# Tuning a minibinder against a DUF6252 family protein

The target is a DUF6252 family protein from Xanthomarina gelatinilytica, possibly a single domain of it. Its site is a surface of strands and loops that mixes aromatic, polar and charged side chains.

Target sequence: MKKILILVLILNFACSNDDITEIQNNGTGGISCLVNGQVLKPKTNSVFGPSTQYFKIYDDQGITYINVGFYNKNSNSEWKIVDIYIPNIEYRDSITNQINSLVGTYNLKENNGTNSYGTYDINVLDNFPTYTTTENHNGELKIDYHDIDNFIVSGTFWFNAVDENGEIVEIREGRFDKEINN

The starting design is a helical minibinder of 92 residues: SNPLDPTIVYLFFLAKHTKDPELSARYRAYARELERYKDSAEIDEEIKAVLREIFAIMDKYPFSPGLPSEEDAERLLRLARELARLARERSQ

This is the structural model for those sequences.
């Protein structure tokens, strides 16, 4: 009994195709992470739908911010969404209009209107928890590589996040390798 | 998978994260109306055309509290209204 159970566990683990993605610094690595120790990757069962992963730079009247994240659609009623928001970025130099390097470290903490922060949503239609970084449950996004001419960014992230009930999620070993706005 | 689900999920997401209670209620109302018809509506090319426009907004403003501009929010609401009308008609 115990030996059969151990073998079944080993076979299940060995048959998993949930390998975390690798950074290649060419925009093809995508985005993935561990959620409470389990691999989460972009997933959808349809080519008809919105993009599953993104590194978006939005410029609203001189205020620039970044959204980077992905979703995993497990079923029609269960979506898992990892997102990081970085406000107040000077993407273009105000005098030269040249693109600045984004390479740097961005602390993820309380959403107070000026901080960067992370979220994890489990989106079961109409009723879903949202986990958000706070001062006490925080993290980091690090952009290690930015090819300005080809609009490629790569880096890593991790964070803790907490919901309204005090439940905590741990996002670990986050990585991204994406084309900006694609 | 149901082609209306991404839009329904997005509208509920926006309703939760939008501070303006009137706008939040509008998002939620359309999400609930689409939910009513999602299992019965036939998904034709007219519905798909509206969905493509909605997906373009979702691609511009992904699942993040960085919310759509006022102009794009109003465009989304017009598209959601049209989608709900079509879904209702295609359910019978």
């Amino acid at each position: 009994m115990k030996k059969i159970l151990i073998l079944v566990l080993i076979l299940n683990f060995a048959c998993s195709n949930d390998d975390i993605t690798e950074i290649q610094n060419n925009g093809t690595g995508g985005i993935s992470c561990l959620v409470n120790g389990q691999v989460l990757k972009p997933k959808t069962n349809s080519v008809f739908g919105p993009s599953t992963q993104y590194f978006k730079i939005y410029d609203d009247q001189g205020i620039t911010y970044i959204n980077v994240g992905f979703y995993n659609k497990n079923s029609n009623s269960e979506w898992k969404i990892v997102d990081i928001y970085i406000p107040n970025i000077e993407y273009r130099d105000s005098i030269t209009n040249q693109i600045n390097s984004l390479v740097g470290t961005y602390n993820l903490k309380e959403n107070n209107g000026t901080n960067s922060y992370g979220t994890y949503d489990i989106n079961v239609l109409d009723n879903f928890p949202t986990y958000t970084t706070t001062e006490n449950h925080n993290g980091e996004l690090k952009i290690d590589y930015h090819d300005i001419d080809n609009f490629i960014v790569s880096g890593t992230f991790w964070f803790n996040a907490v919901d309204e009930n005090g439940e905590i999620v741990e996002i670990r070993e986050g990585r991204f390798d994406k084309e900006i706005n694609n | 998978s149901n082609p209306l689900d991404p839009t329904i999920v997005y509208l509920f997401f926006l309703a939760k994260h939008t501070k303006d209670p009137e706008l939040s209620a509008r998002y939620r109302a359309y999400a609930r109306e689409l939910e009513r018809y999602k299992d019965s509506a036939e998904i034709d090319e007219e519905i798909k055309a509206v969905l493509r426009e909605i997906f373009a907004i979702m691609d511009k403003y992904p699942f993040s509290p960085g919310l759509p501009s006022e102009e794009d929010a109003e465009r989304l609401l017009r598209l959601a209204r049209e989608l709900a009308r079509l879904a209702r008609e295609r359910s019978q």

Every structure and outcome here is computed, and none is confirmed by experiment. Each candidate carries mutations made on the working design, the best binder so far, and is compared with it.

## Candidate 1

Q: Do F12Y, R32H and F63L reduce predicted binding?

A: Yes, sharply. In the working design, Phe12 rests on the target's Asp126, Arg32 forms a salt bridge with that aspartate, and Phe63 packs against the target's Tyr71, Trp79 and Ile81. The candidate has no reliable pose. Histidine is shorter than arginine and mostly neutral, and leucine lacks a ring, so several losses may combine.

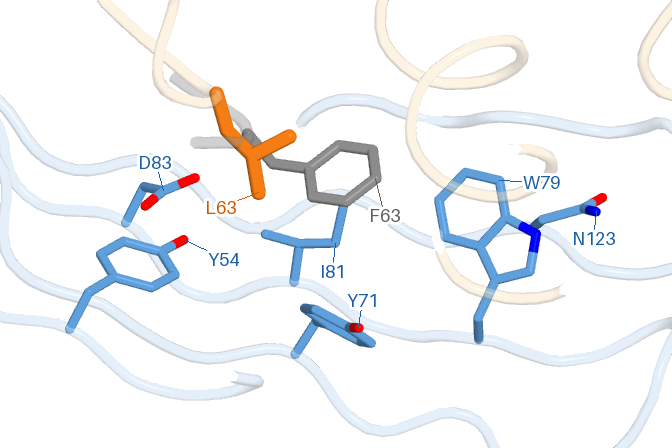
F63L near the target's Tyr71, Trp79 and Ile81, with the old side chain gray, the new one orange and target residues blue. These views use one predicted model apiece and draw its polar contacts as dashes; a bond that most other predictions lack is treated as absent in the text.

## Candidate 2

Q: Do K16W, L51F and S64V make a weaker binder?

A: Yes, a much weaker one is predicted. The binder's Lys16 hydrogen-bonds to the target's Thr130 and Phe128 backbone, Leu51 touches the target's Phe48, and Ser64 hydrogen-bonds to the target's Asn67 and Asp83. The candidate cannot be placed with confidence, perhaps because greasy side chains replace polar ones.

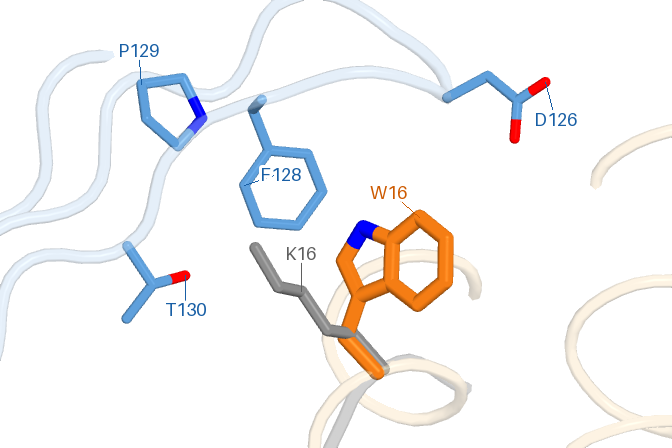
K16W, laid onto the earlier pose, beside the target's Phe128 and Thr130.

## Candidate 3

Q: Is the version with F12W and F55Y a better binder?

A: No, it is predicted to be poorer. Trp12 only grazes the target's Leu125 and Asp126, where Phe12 sits against the aspartate. Tyr55, in helix 3, keeps the target's Phe48 and Gly49 but loses Pro50. Either larger side chain may fit less snugly.

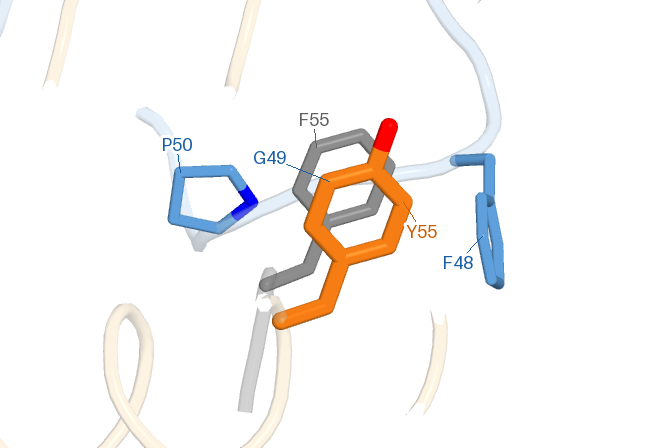
F55Y beside the target's Phe48, Gly49 and Pro50.

## Candidate 4

Q: Would a variant with K16R and H17L outcompete the working design?

A: No, it would be expected to lose badly. Both positions in helix 1 normally meet the target's Thr130, and no dependable pose remains. Arginine keeps the charge but has a broader tip, while leucine removes a polar ring; either could matter.

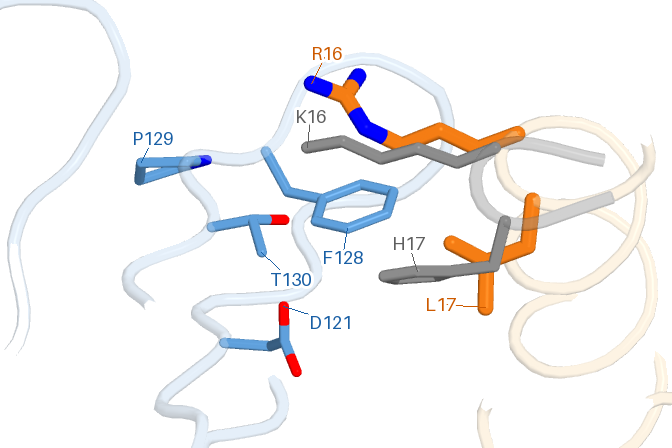
K16R and H17L near the target's Asp121, Phe128 and Thr130.

## Candidate 5

Q: After S1R and F55Y, does the binder attach better?

A: No, it is modelled to attach less well. Position 1, previously barely engaged, gains a backbone hydrogen bond to the target's Asn45, and Tyr55 retains the contacts of Phe55. However, the binder's Ser64 loses its bonds to the target's Asn67 and Asp83. F55Y accompanies a second decline, which suggests its hydroxyl is unwelcome, though it is never tested alone.

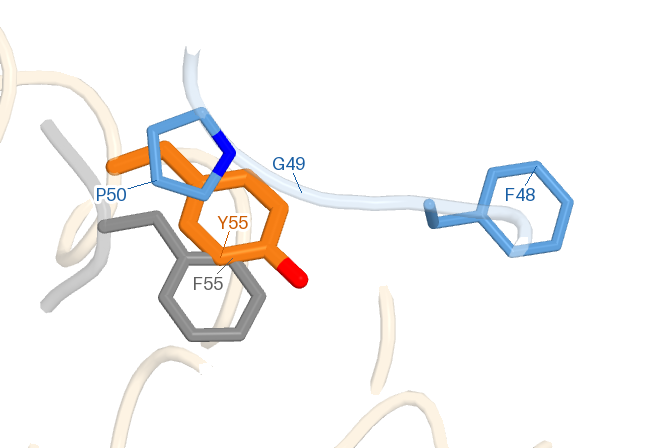
F55Y with the target's Phe48, Gly49 and Pro50.

## Candidate 6

Q: True or false: the variant with S1G and K16R binds less tightly than the working design?

A: True, far less tightly by prediction, and its pose is uncertain. Ser1 only brushes the target's Ser46 and Lys73, so K16R, shared with candidate 4, is the likelier cause. Positive charge alone seems insufficient there.

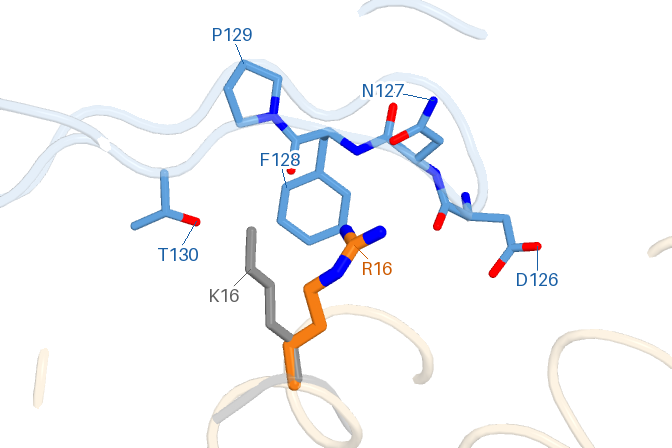
K16R, overlaid on the earlier pose, near the target's Phe128 and Thr130.

## Candidate 7

Q: Do I8M and F13Y reduce predicted binding?

A: No, binding roughly holds. Met8 just reaches the target's Asn76, and Tyr13 packs against the target's Ile81 and Val124, where Phe13 only skims Asp121. Losses may offset this: the binder's Pro6 leaves the target's Pro50, and Ser64 loses its bond to the target's Asp83. Neither mutation is kept.

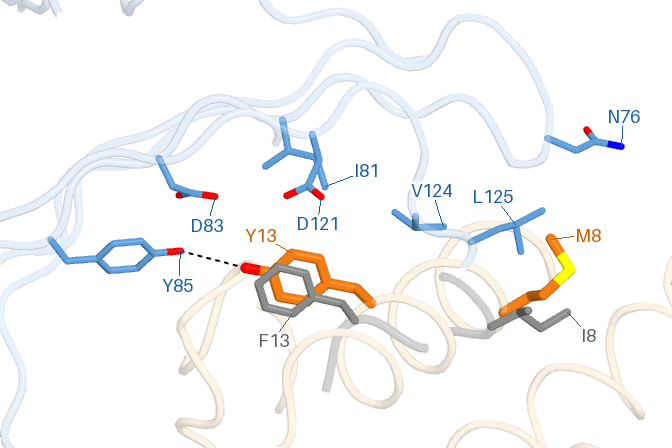
F13Y and I8M near the target's Asn76, Ile81 and Val124.

## Candidate 8

Q: Do D5P, L51M and F63N make a weaker binder?

A: Yes, the predicted loss is large, with no trustworthy pose. Asp5 lightly touches the target's Asn76 and Trp79, and methionine keeps position 51 hydrophobic. F63N looks most drastic, since a small amide is a poor substitute for a ring against the target's Tyr71, Trp79 and Ile81.

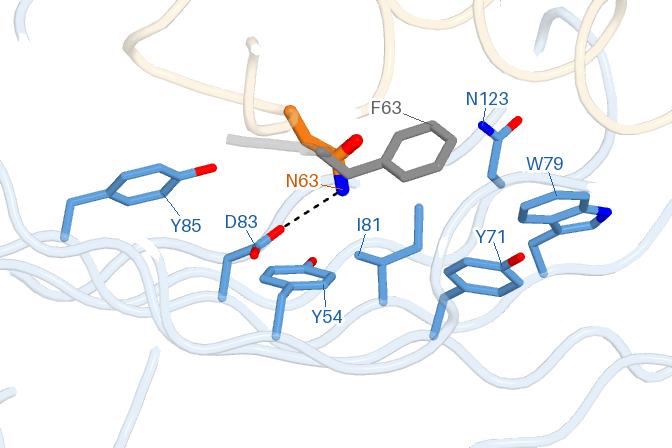
F63N beside the target's Tyr71, Trp79 and Ile81.

## Candidate 9

Q: Is the version with F63L and S69R a better binder?

A: No, it is computed to be far poorer and finds no convincing pose. Ser69 has no lasting target contact, so suspicion falls on F63L, as in candidate 1. This patch may need a flat aromatic ring as well as hydrophobicity.

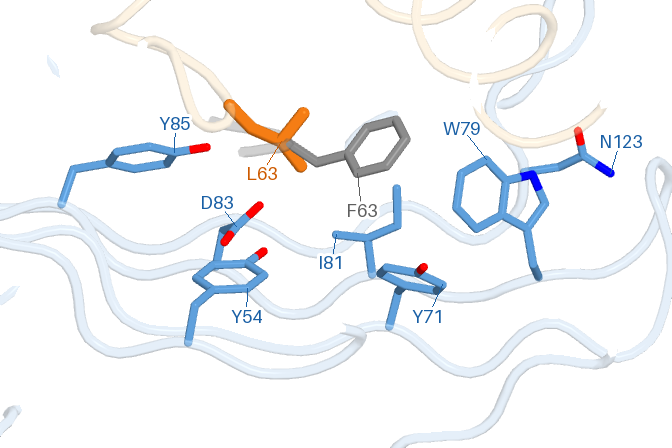
F63L among the target's Tyr71, Trp79, Ile81 and Tyr85.

## Candidate 10

Q: Would a variant with Y61H and P65K outcompete the working design?

A: No, it is predicted to lose heavily. The binder's Tyr61 grazes the target's Tyr65, and its Pro65 lies against the target's Tyr117. The new pose is unreliable; replacing a rigid proline may loosen the loop that presents Phe63.

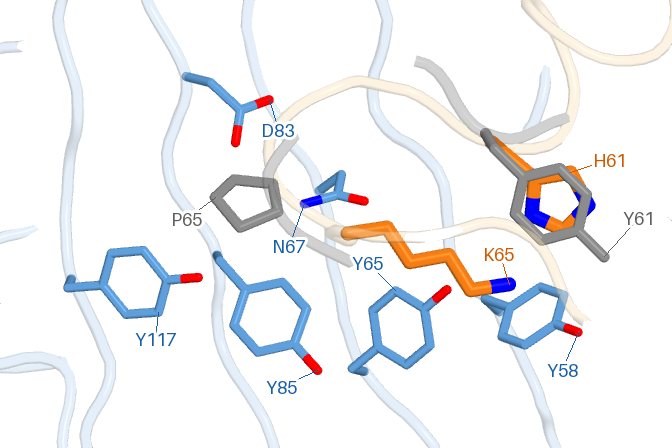
P65K and Y61H, laid onto the earlier pose, near the target's Tyr65 and Tyr117.

## Candidate 11

Q: After K38R and M58Q, does the binder attach better?

A: Yes, it is predicted to attach better. Gln58 packs on the target's Pro50 as methionine does, and Arg38, in helix 2, just reaches the target's Asn76, where lysine makes no steady contact. The binder's Ser1 gains a hydrogen bond to the target's Lys73, and Pro3 meets the target's Phe48. Ser64 trades its old partners for the target's Tyr58, while Lys16 loses its bond to the target's Thr130. These mixed changes leave the cause unclear. Both mutations enter the working design.

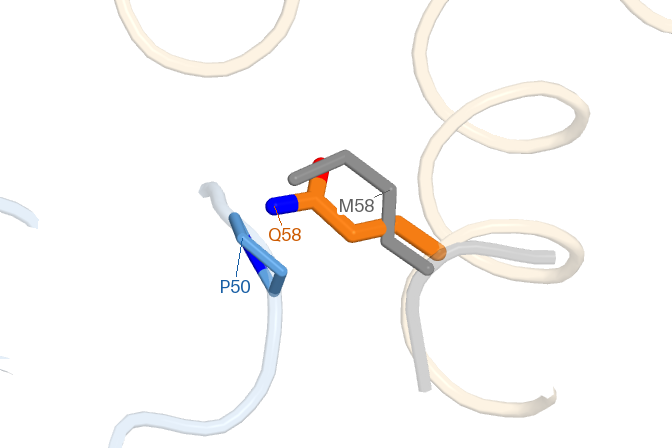
M58Q beside the target's Pro50.

## Candidate 12

Q: True or false: the variant with R38A, D39E and A56E binds less tightly than the working design?

A: True, and the predicted drop is large. Ala38 loses the light touch on the target's Asn76, which Glu39 takes up, and Glu56 finds no steady partner. The pose shifts, pulling the binder's Pro6 and Phe12 off the target's Trp79 and Leu125. A more negative binder may suit this acidic target poorly.

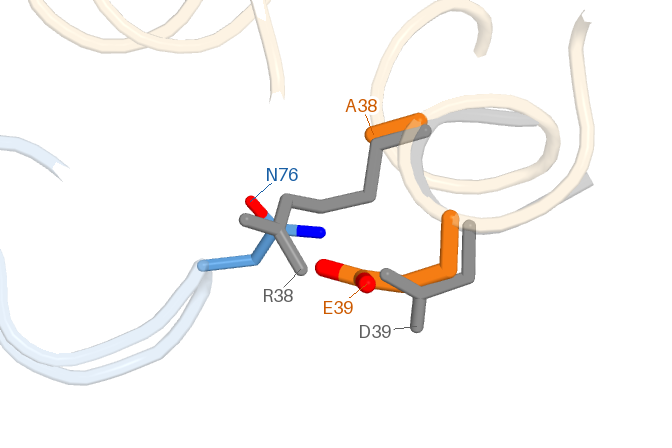
R38A and D39E near the target's Asn76, with the old binder laid onto the new pose.

## Candidate 13

Q: Do Y61L and P65N reduce predicted binding?

A: Yes, greatly. Position 61 has no steady contact before or after. Pro65 now rests on the target's Tyr85, whereas Asn65 merely brushes the target's Tyr58, Tyr65 and Tyr117. The binder's Asp59 also loses a bond to the target's Ser51. As in candidate 10, proline may matter for loop shape, but both candidates also replace Tyr61.

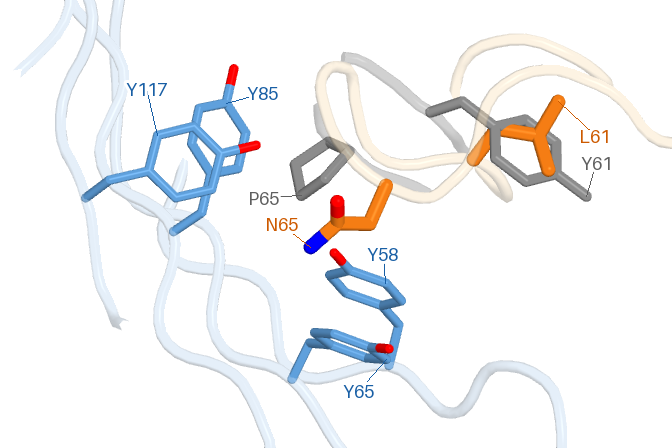
P65N and Y61L near the target's Tyr58, Tyr65, Tyr85 and Tyr117.

## Candidate 14

Q: Do E35K and D59N make a weaker binder?

A: No, a stronger one is predicted. Asn59 gives up a hydrogen bond to the target's Ser51 side chain but keeps those to the Ser51 backbone and Lys56, and still packs on Pro50. Position 35 has no steady partner either way, while the binder's Pro68 gains contact with the target's Tyr58 and Asp60. Both mutations remove negative charge, which may help against an acidic target. Both are carried forward.

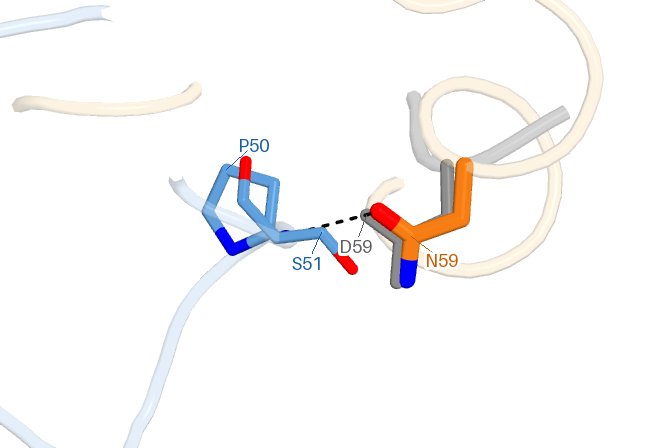
D59N beside the target's Pro50 and Ser51.

## Candidate 15

Q: Is the version with D39E, L67A and P68M a better binder?

A: No, the two are predicted to be on par. Ala67 settles against the target's Tyr65, where leucine has no steady contact, but Met68 loses the proline's packing on the target's Tyr58 and Asp60. Position 39 stays unengaged. Gain and loss may cancel, and the working design stands.

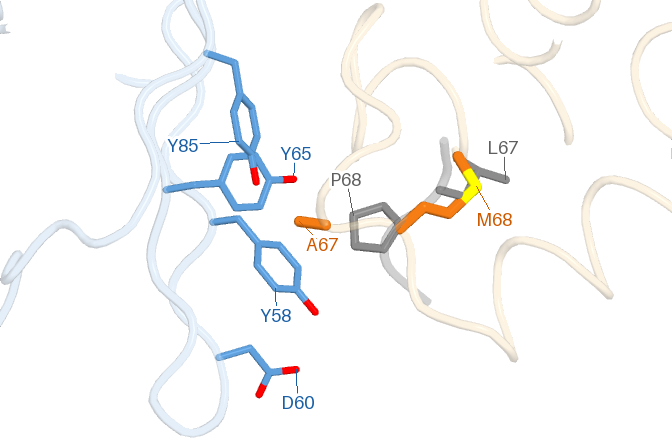
P68M and L67A near the target's Tyr58, Asp60 and Tyr65.

## Candidate 16

Q: Would a variant with Y30L, L67A and P68M outcompete the working design?

A: Yes, the prediction suggests it would. Ala67 now packs on the target's Tyr58, which Met68 again leaves. Position 30, in helix 2, has no steady target contact as tyrosine or leucine. This candidate differs from candidate 15 only at positions 30 and 39, so Leu30 may act through the binder's own packing, but the contacts do not settle it. All three mutations are kept.

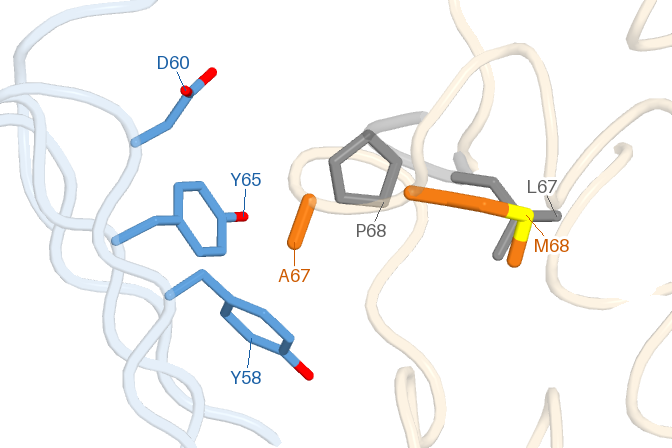
P68M and L67A beside the target's Tyr58, Asp60 and Tyr65.

## Candidate 17

Q: After K16Y and K48A, does the binder attach better?

A: No, it is modelled to attach far less well. Tyr16 meets the target's Asn127 instead of Phe128 and Thr130, and the binder's short Ala48 hardly reaches the target's Phe48, on which its lysine rests. Lys35 and Arg38, which in the working design now hydrogen-bond to the target's Leu125 backbone and Ser77, lose those bonds. Lysine's slender chain may matter at both mutated positions.

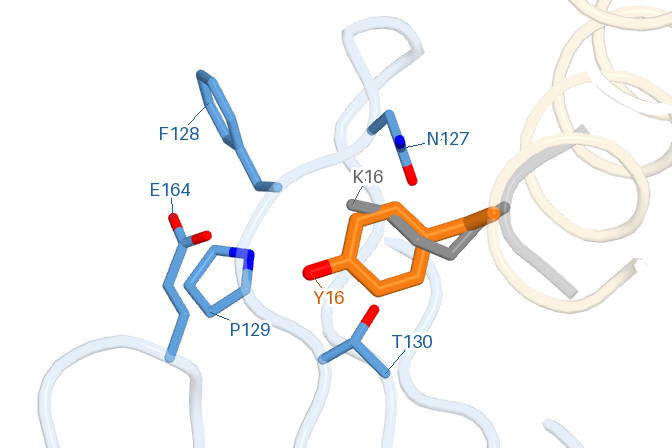
K16Y near the target's Asn127, Phe128 and Thr130.

## Candidate 18

Q: True or false: the variant with P3A, L51Y and F63E binds less tightly than the working design?

A: True, much less tightly by prediction, with no credible pose. Pro3 and Leu51 both pack on the target's Phe48. Phe63 packs on the target's Tyr71 and Ile81, and its backbone bonds to the target's Tyr85. Glutamate would bring negative charge to this hydrophobic patch near the target's Asp83, although the other mutations may contribute.

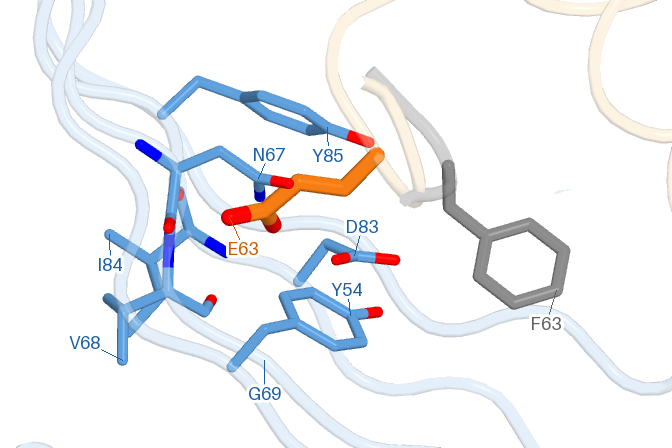
F63E, overlaid on the earlier pose, near the target's Asn67, Asp83 and Tyr85.

## The resulting design

The best design is candidate 16, which carries Y30L, E35K, K38R, M58Q, D59N, L67A and P68M. It is predicted to bind far better than the start, with a confidently modelled interface.

Its sequence: SNPLDPTIVYLFFLAKHTKDPELSARYRALARELKRYRDSAEIDEEIKAVLREIFAIQNKYPFSPGAMSEEDAERLLRLARELARLARERSQ

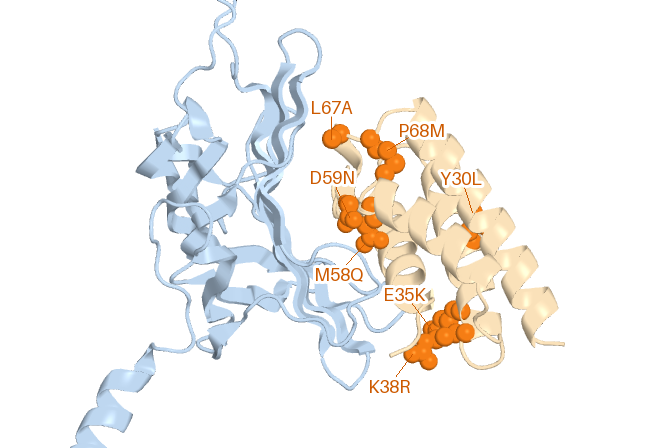
The whole final complex, with the target pale blue, the binder pale orange and side chains that differ from the start as orange spheres.

## What this target wants

The predictions favor phenylalanine at binder position 63, against the target's Tyr71 and Ile81, in a loop that keeps Tyr61 and Pro65. They favor surrounding the target's Phe48 to Pro50 loop with the binder's Pro3, Leu51, Phe55 and the long chains of Lys48 and Arg52. In helix 1, Pro6 and Val9 cover the target's Trp79, Phe12 lies on its Leu125 and Asp126, and Lys16 and His17 meet its Thr130.

Polar side chains suit the flanks: Lys35 and Arg38 bond to the target's Leu125 backbone and Ser77, while neutral Gln58 and Asn59 sit on its Pro50. A small Ala67 fits against the target's Tyr58.

The predictions argue against non-aromatic residues at binder position 63, bulkier ones at 16, an added hydroxyl at 55 and extra negative charge. Because the mutations come in groups, each preference remains an inference.